Shaping a nanobody against a bacterial peptidase MA-like domain

The target is a bacterial peptidase MA-like domain-containing protein: MEKKYLQFKISKNIDINLFFEYIKQSKNNKETLSKFIDKDNFYIDREQVFYFVNRVYERDSDNIEKNIKKVEDSWNLKQDFFDKEIIRLFKSDAYPQGNINAYPSIWPIYGRSFDKSLITFPYKNGVNEAVFVLSHEILHIIFYDYIFLKYKFSSEKMSSKKVWDFSEVINVIIQNQKEWRKNYILEAKPYFEHQALYNKLLKLWNKNPDIDFLIKNCLF

The starting binder is a nanobody, numbered sequentially along its chain: EVQLVESGGGLVQAGGFLRLSCELRGSTHSFGLYAWFRQAPGKEREFVAGMGMFLQKAEFVKGRFTISRDNAKSTVYLQMSSLKPEDTAIYFCARLAIKVTGGKPTPTMYWGRGTQVTVSS

This is the structural model for those sequences.
Amino acid sequence: MEKKYLQFKISKNIDINLFFEYIKQSKNNKETLSKFIDKDNFYIDREQVFYFVNRVYERDSDNIEKNIKKVEDSWNLKQDFFDKEIIRLFKSDAYPQGNINAYPSIWPIYGRSFDKSLITFPYKNGVNEAVFVLSHEILHIIFYDYIFLKYKFSSEKMSSKKVWDFSEVINVIIQNQKEWRKNYILEAKPYFEHQALYNKLLKLWNKNPDIDFLIKNCLF
Amino acid sequence: EVQLVESGGGLVQAGGFLRLSCELRGSTHSFGLYAWFRQAPGKEREFVAGMGMFLQKAEFVKGRFTISRDNAKSTVYLQMSSLKPEDTAIYFCARLAIKVTGGKPTPTMYWGRGTQVTVSS
């Protein structure tokens, strides 16, 4: 294990801010989070969010601390495997190095804000699931590093839906490899709208399990 | 709002060295991929060096130019050594940030205005 690039932290203020960020992302997030606060109230204001978050942190601080410890310990046990796989898959000269924060959250949604260096995981969800999702999100970041540093994709191409959809599907292929399932104890599943792309990429992968082979056949 | 501000360029004799700086302003979050490009008169802009968010460096001026970062200062550097007249160019800093919009990440590229490096014989 070369370097610790995940920093596990607790922050009530981050959790409060995540509510407002999440409801901007989709109507589904807004509906889910509002009902999580109050099943019968469709009008959740800022004061209600503050009150709810404070109440949960007062009530459950010990459980939140236990959860973050378990997730961190599990990640640390699996990091050597993850790093070696990144070196193998992305043909890297060195171990991954970076700095991103991982926060337990009271919200029932796995969150990310990559421009703000953070990923979140619900403190009530399973430890294996949280670690699996952390690996999934870091794989996204590493893929974007790779296509820029090796292929010099333009910012227009990097921003395309095609590249994002490819990134999602390649994660499913990577995370479903035999050794990945053994280490994380979970299976990835493509989104419904990605089924055709998944079938195509899986066929290519079965011929030649090389990320560059997939990129050259599908992103050029 | 978000700005990349290059500095450290200038006139230097062949065989000399310079350190270029690229400061991120207007953002509280410095996470992202950073790269240096250069453009000589009459030529296309070319990649010089890049530093990934998690993957290591890619440096294309072999053995002479090194990219590094100081996250506390929100600053990325290009250390240039053994400079040659052919290194004369405007040097641009670039940042790729992954923003979350509408529930999915969107990479966004930012460019600085550039800093002139002139290497005399």
């Amino acid at each position: 294990m070369e370097k610790k690039y995940l920093q596990f932290k607790i922050s009530k203020n981050i959790d409060i801010n995540l509510f407002f960020e999440y409801i901007k992302q989709s109507k589904n997030n807004k509906e889910t989070l509002s009902k999580f606060i109050d099943k019968d109230n469709f009008y959740i204001d800022r004061e209600q969010v503050f009150y709810f978050v404070n109440r949960v942190y007062e009530r459950d601080s010990d459980n939140i601390e236990k959860n973050i410890k378990k997730v961190e310990d599990s990640w640390n046990l699996k990091q050597d495997f993850f790093d070696k796989e990144i070196i193998r898959l992305f043909k890297s000269d060195a171990y991954p190095q970076g700095n991103i924060n991982a926060y337990p959250s009271i919200w029932p949604i796995y969150g990310r804000s990559f421009d703000k260096s953070l990923i979140t995981f619900p403190y009530k969800n399973g430890v294996n699931e949280a670690v699996f999702v952390l690996s999934h999100e870091i794989l996204h970041i590493i893929f974007y590093d790779y296509i820029f540093l090796k292929y010099k994709f333009s910012s227009e191409k990097m921003s395309s839906k095609k590249v994002w959809d490819f990134s999602e599907v390649i994660n499913v292929i990577i995370q479903n490899q035999k050794e990945w399932r053994k280490n994380y104890i979970l299976e990835a599943k493509p989104y419904f709208e990605h089924q055709a792309l998944y079938n195509k990429l899986l066929k290519l992968w079965n011929k030649n399990p090389d990320i560059d082979f997939l990129i050259k056949n599908c992103l050029f | 709002e978000v700005q990349l501000v290059e500095s450290g360029g200038g006139l230097v004799q062949a065989g000399g060295f310079l350190r270029l700086s690229c400061e991120l302003r207007g953002s509280t979050h410095s996470f992202g991929l950073y790269a240096w490009f250069r453009q000589a008169p009459g030529k296309e802009r070319e990649f010089v060096a890049g530093m990934g968010m998690f993957l290591q460096k890619a440096e294309f001026v072999k053995g002479r130019f090194t990219i590094s970062r100081d996250n506390a200062k929100s600053t990325v550097y290009l250390q240039m050594s053994s400079l040659k007249p052919e290194d004369t160019a405007i040097y641009f800093c670039a940042r790729l940030a992954i923003k979350v919009t509408g529930g999915k990440p969107t990479p966004t590229m930012y460019w600085g205005r550039g800093t002139q490096v002139t290497v005399s014989s």

All structures and all effects of sequence changes described here are computed predictions rather than measurements.

If the binder takes on I98T in CDR3, its engagement with the target will likely be preserved. Ile98 rests against target Phe114 and Tyr144 and forms a backbone hydrogen bond with Asp115. The smaller, more polar threonine only grazes Phe114 and Asp115, which suggests that the isoleucine's contacts are dispensable. The starting design is kept.

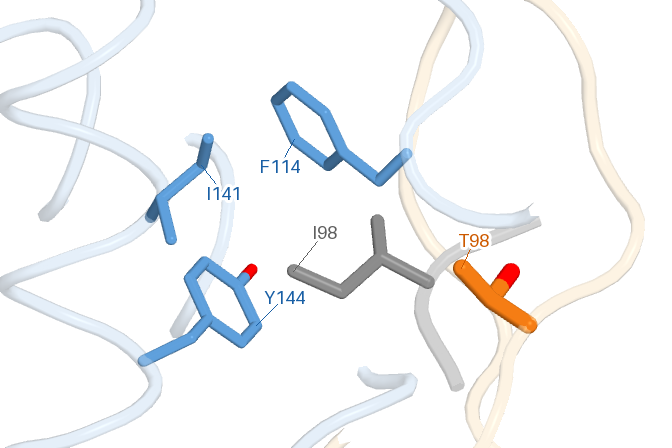
I98T beside target Phe114, Ile141 and Tyr144, with the old side chain gray, the new one orange and target residues blue. In every panel, a dashed line is a polar contact in that particular model; the text goes by what most predictions agree on, which may be fewer bonds.

Versus the best design so far, F54G in CDR2 is predicted to bind worse. Phe54 fills a largely hydrophobic pocket lined by target Tyr5, Ile100, Ile138, Ile141 and Ile142. Glycine has no side chain to put there, and the loop also loses hydrogen bonds to target Gln97 and Asp145. Both losses probably contribute, and Phe54 stays.

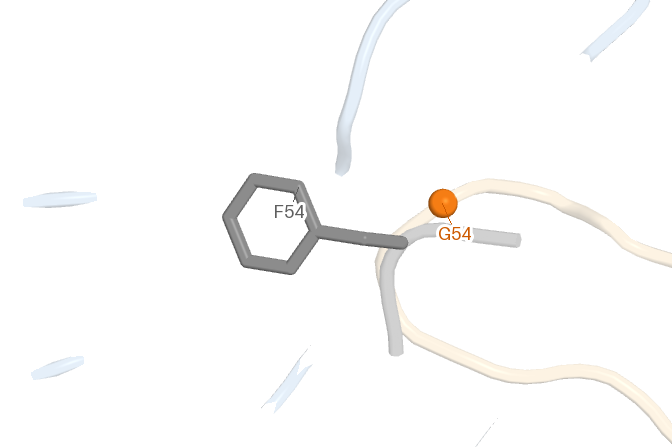
F54G, with the old binder laid onto the new pose.

For F31Y with L55T, the prediction is a large setback. In CDR1, Phe31 lies against target Ser117 and Ile141, whereas Tyr31 offers only a backbone hydrogen bond to Ser117. In CDR2, Thr55 gives up the leucine's contacts with target Ile142, Asp145 and Tyr146. The binder shifts, and its Phe54 parts from Tyr5 and Ile100 in the pocket. This disturbance may explain the result, but neither substitution can be blamed alone. Both are dropped.

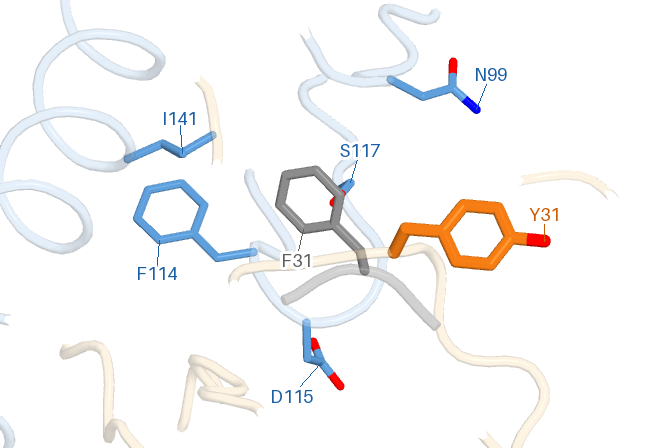
F31Y near target Asn99, Ser117 and Ile141.

With P107A in CDR3, the binder's engagement will likely be enhanced. Pro107 touches target Tyr144, Met158 and Ser159, while alanine sits against Ser155 and Met158 and keeps the backbone hydrogen bond to Ser159. In CDR2, the backbone bond to target Gln97 passes from Phe54 to Met53. Removing the rigid proline ring may let the binder settle more comfortably, though the contacts give no clear cause. This candidate becomes the best design so far.

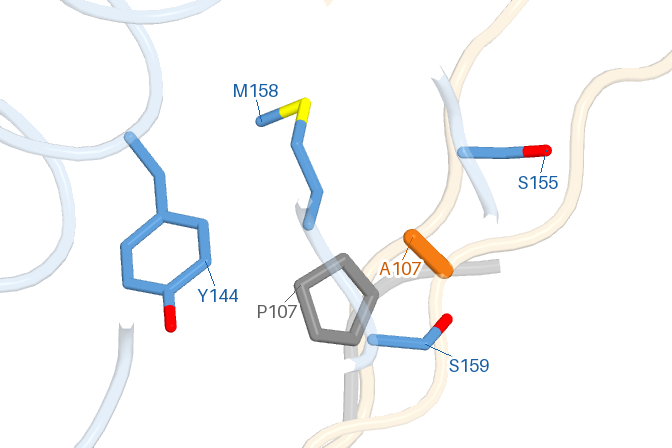
P107A among target Tyr144, Ser155, Met158 and Ser159.

Against that design, L33P with L96R is expected to bind about equally well. In CDR1, Pro33 keeps the leucine's contacts with target Asp145 and Phe148 and also reaches Leu149. In CDR3, Arg96 still lies along target Phe148 and Met158, as its long aliphatic stem allows, and adds hydrogen bonds to Ser155 and the Phe153 backbone. Losses elsewhere, including the bond from binder Leu55 to target Asp145, may offset these gains. The pair is not adopted.

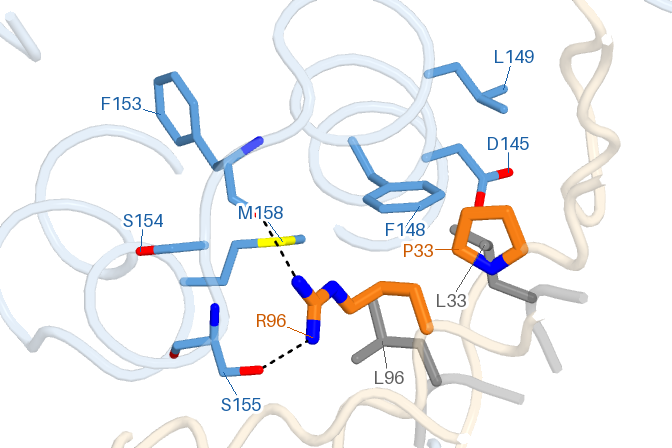
L33P and L96R with target Asp145, Phe148, Phe153, Ser155 and Met158.

F31Y with K57G amounts to a neutral change in the prediction. Phe31 makes only glancing contact in the best design so far, and tyrosine fits more closely against target Gly98 and Ser117. Gly57 in CDR2 removes a positive charge near target Lys152 but surrenders most of the contact with Leu149. Binder Met53 also loses its backbone bond to target Gln97. These effects may cancel, and neither substitution is kept.

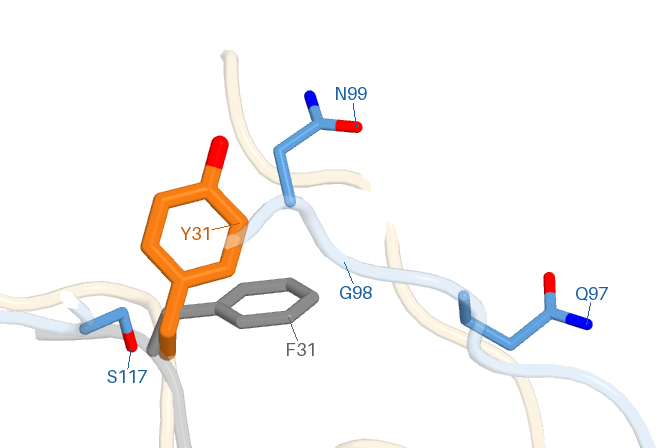
F31Y beside target Gln97, Gly98, Asn99 and Ser117.

If the binder takes on V100R in CDR3, its engagement will probably be unchanged. Like valine, arginine contacts target Phe114 and Trp164. It adds a salt bridge to Glu137 but also approaches the target's positively charged Arg112, so repulsion plausibly offsets attraction. Val100 remains.

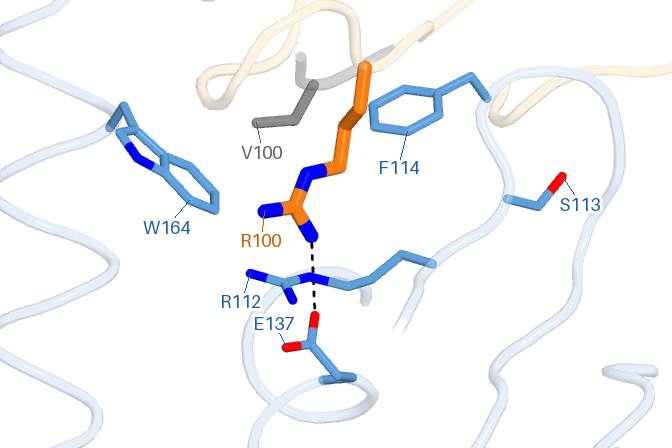
V100R with target Arg112, Phe114, Glu137 and Trp164.

Compared with the best design so far, L33I is predicted to bind about as well. Isoleucine loses the leucine's contact with target Asp145 but still meets Phe148. Leucine, proline and isoleucine all present a nonpolar surface to this ring, which may be all the position needs. Leu33 is retained.

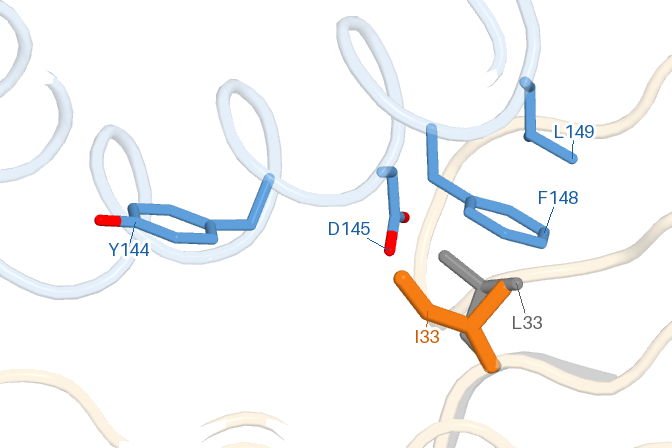
L33I near target Tyr144, Asp145, Phe148 and Leu149.

The computed result for G50R with K57R, both in CDR2, is a large setback. Gly50 hardly reaches the target, whereas Arg50 contacts Leu149 and forms a salt bridge with Asp145. Arg57 loses the lysine's contact with target Leu149 and finds no steady partner. Neighboring contacts rearrange, with binder Phe47 leaving target Lys152 and binder Met51 leaving target Gln97. A bulky residue in place of glycine may strain the loop despite the salt bridge, but the two effects cannot be separated. The candidate is discarded.

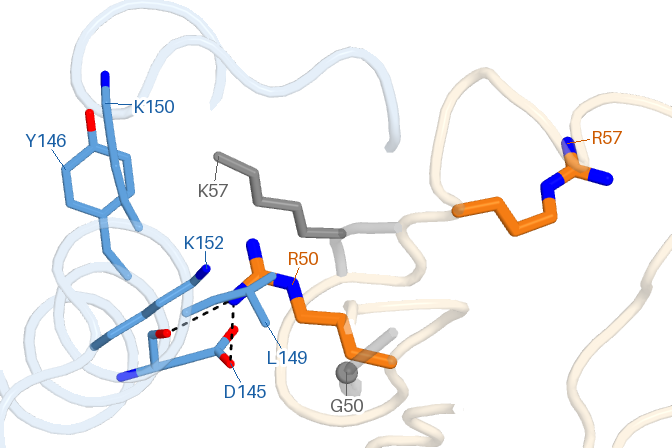
G50R and K57R with target Asp145, Leu149 and Lys152.

With H29R and L55K together, engagement will likely be preserved. In CDR1, His29 touches target Lys116, while arginine makes no lasting contact, perhaps because their charges repel. Lys55 leaves the leucine's site on target Ile142, Asp145 and Tyr146 and hydrogen bonds to Gln97, a partner better suited to its polar tip. The Leu55 contacts therefore seem replaceable, but the pair is not carried forward.

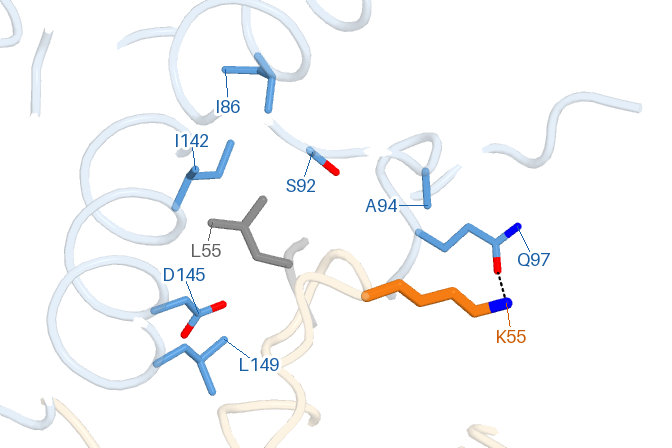
L55K with target Gln97, Ile142 and Asp145.

Versus the best design so far, Q56I in CDR2 is expected to bind equally well. Gln56 only brushes target Leu149, and isoleucine leans on Gln97 instead. This looks like an exchange of minor contacts, and Gln56 stays.

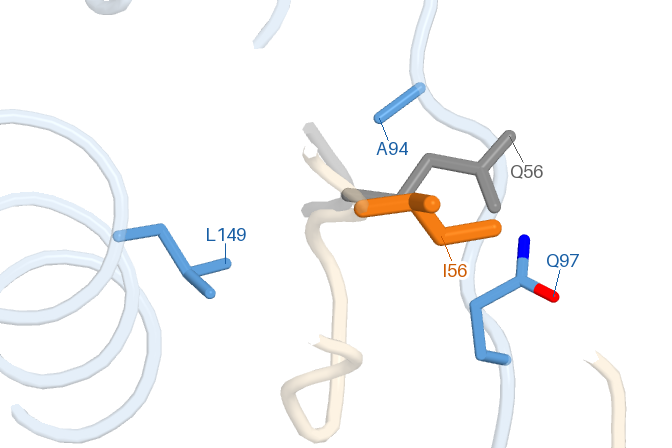
Q56I near target Ala94, Gln97 and Leu149.

For F31Y with F54I, the prediction is an improvement. Where Phe31 makes little contact, Tyr31 lies against target Gly98, Asn99 and Ser117 and hydrogen bonds to the Gln97 backbone. Ile54 leaves most of the phenylalanine's pocket and covers target Ile142, Asp145, Tyr146 and Leu149, roughly the former site of binder Leu55. Binder Met53 in turn reaches Tyr5, Ile138 and Ile142 in the pocket. A flexible hydrophobic side chain thus replaces the ring, which may explain why Phe54 can be spared here although its change to glycine is harmful. Neither substitution is tested alone, so the credit belongs to the pair, and both join P107A in the best design so far.

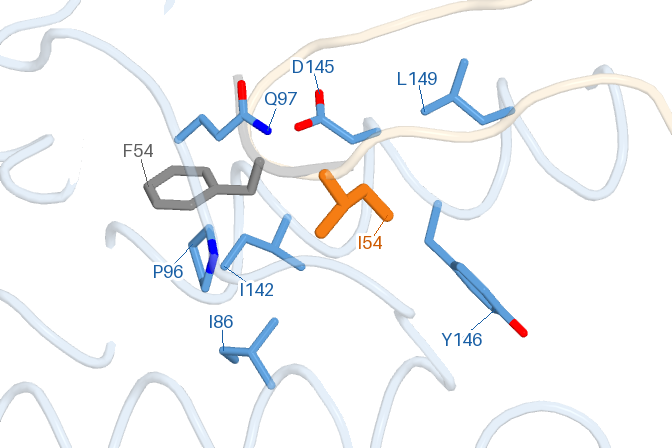
F54I among target Ile142, Asp145, Tyr146 and Leu149.

If this binder takes on K57Y, its engagement will likely stay the same. Lys57 now has no steady partner, while tyrosine touches target Asp93 and bonds to it through the binder's backbone. The added contact apparently contributes little, and Lys57 is kept.

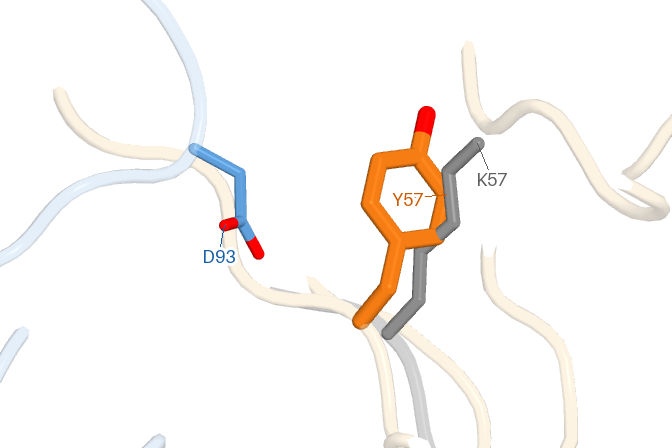
K57Y beside target Asp93.

Against the best design so far, V100R in this new background is predicted to bind about equally well. Arginine again keeps the valine's contacts with target Phe114 and Trp164 and pairs with Glu137 at the price of nearing Arg112. Binder Lys104 gains contacts with target Ser159 and Lys161, while binder Tyr31 loses those with Gly98 and Ser117. The trade again seems even, and Val100 stays.

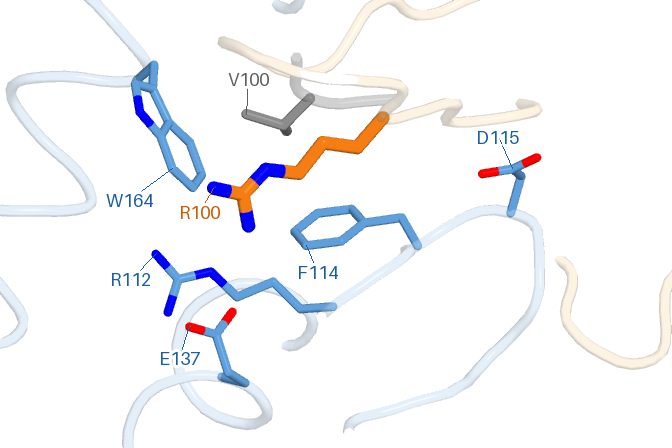
V100R with target Arg112, Phe114, Asp115, Glu137 and Trp164.

The best design overall carries F31Y, F54I and P107A, has a confidently modelled interface, and is predicted to bind far better than the start: EVQLVESGGGLVQAGGFLRLSCELRGSTHSYGLYAWFRQAPGKEREFVAGMGMILQKAEFVKGRFTISRDNAKSTVYLQMSSLKPEDTAIYFCARLAIKVTGGKPTATMYWGRGTQVTVSS

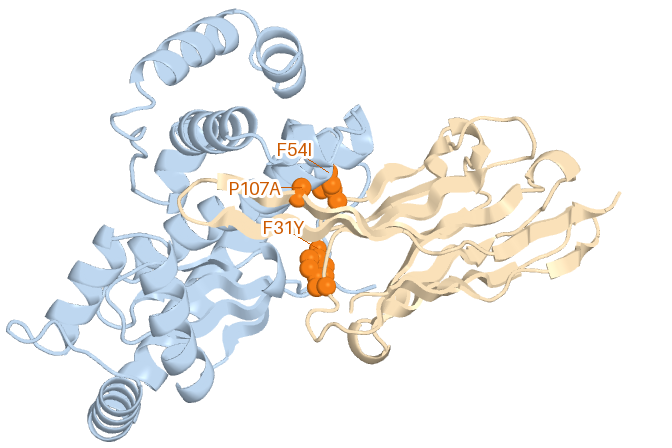
The final complex, with the target pale blue, the binder pale orange and the side chains changed by F31Y, F54I and P107A as orange spheres.

The predictions favor a binder whose CDR2 keeps a hydrophobic side chain in the target pocket formed by Tyr5, Ile100, Ile138, Ile141 and Ile142. In the best arrangement, binder Met53 fills it and makes backbone bonds to target Gln97 and Asp145, aliphatic Ile54 covers the adjoining surface, and Tyr31 adds a ring that can also hydrogen bond. Nonpolar binder residues at 33, 37, 96 and 109 surround target Phe148. In CDR3, alanine is favored over proline at 107, and valine at 100 suffices against target Phe114 and Trp164.

Binder positions 29, 33, 56, 96, 98 and 100 tolerate the substitutions tried without gaining from them. The predictions disfavor glycine at 54, the pair F31Y and L55T, and the pair G50R and K57R, all of which disturb the contacts of CDR2. No candidate with an added salt bridge comes out ahead, so the predictions favor a well-seated CDR2 and close nonpolar fit over extra charge.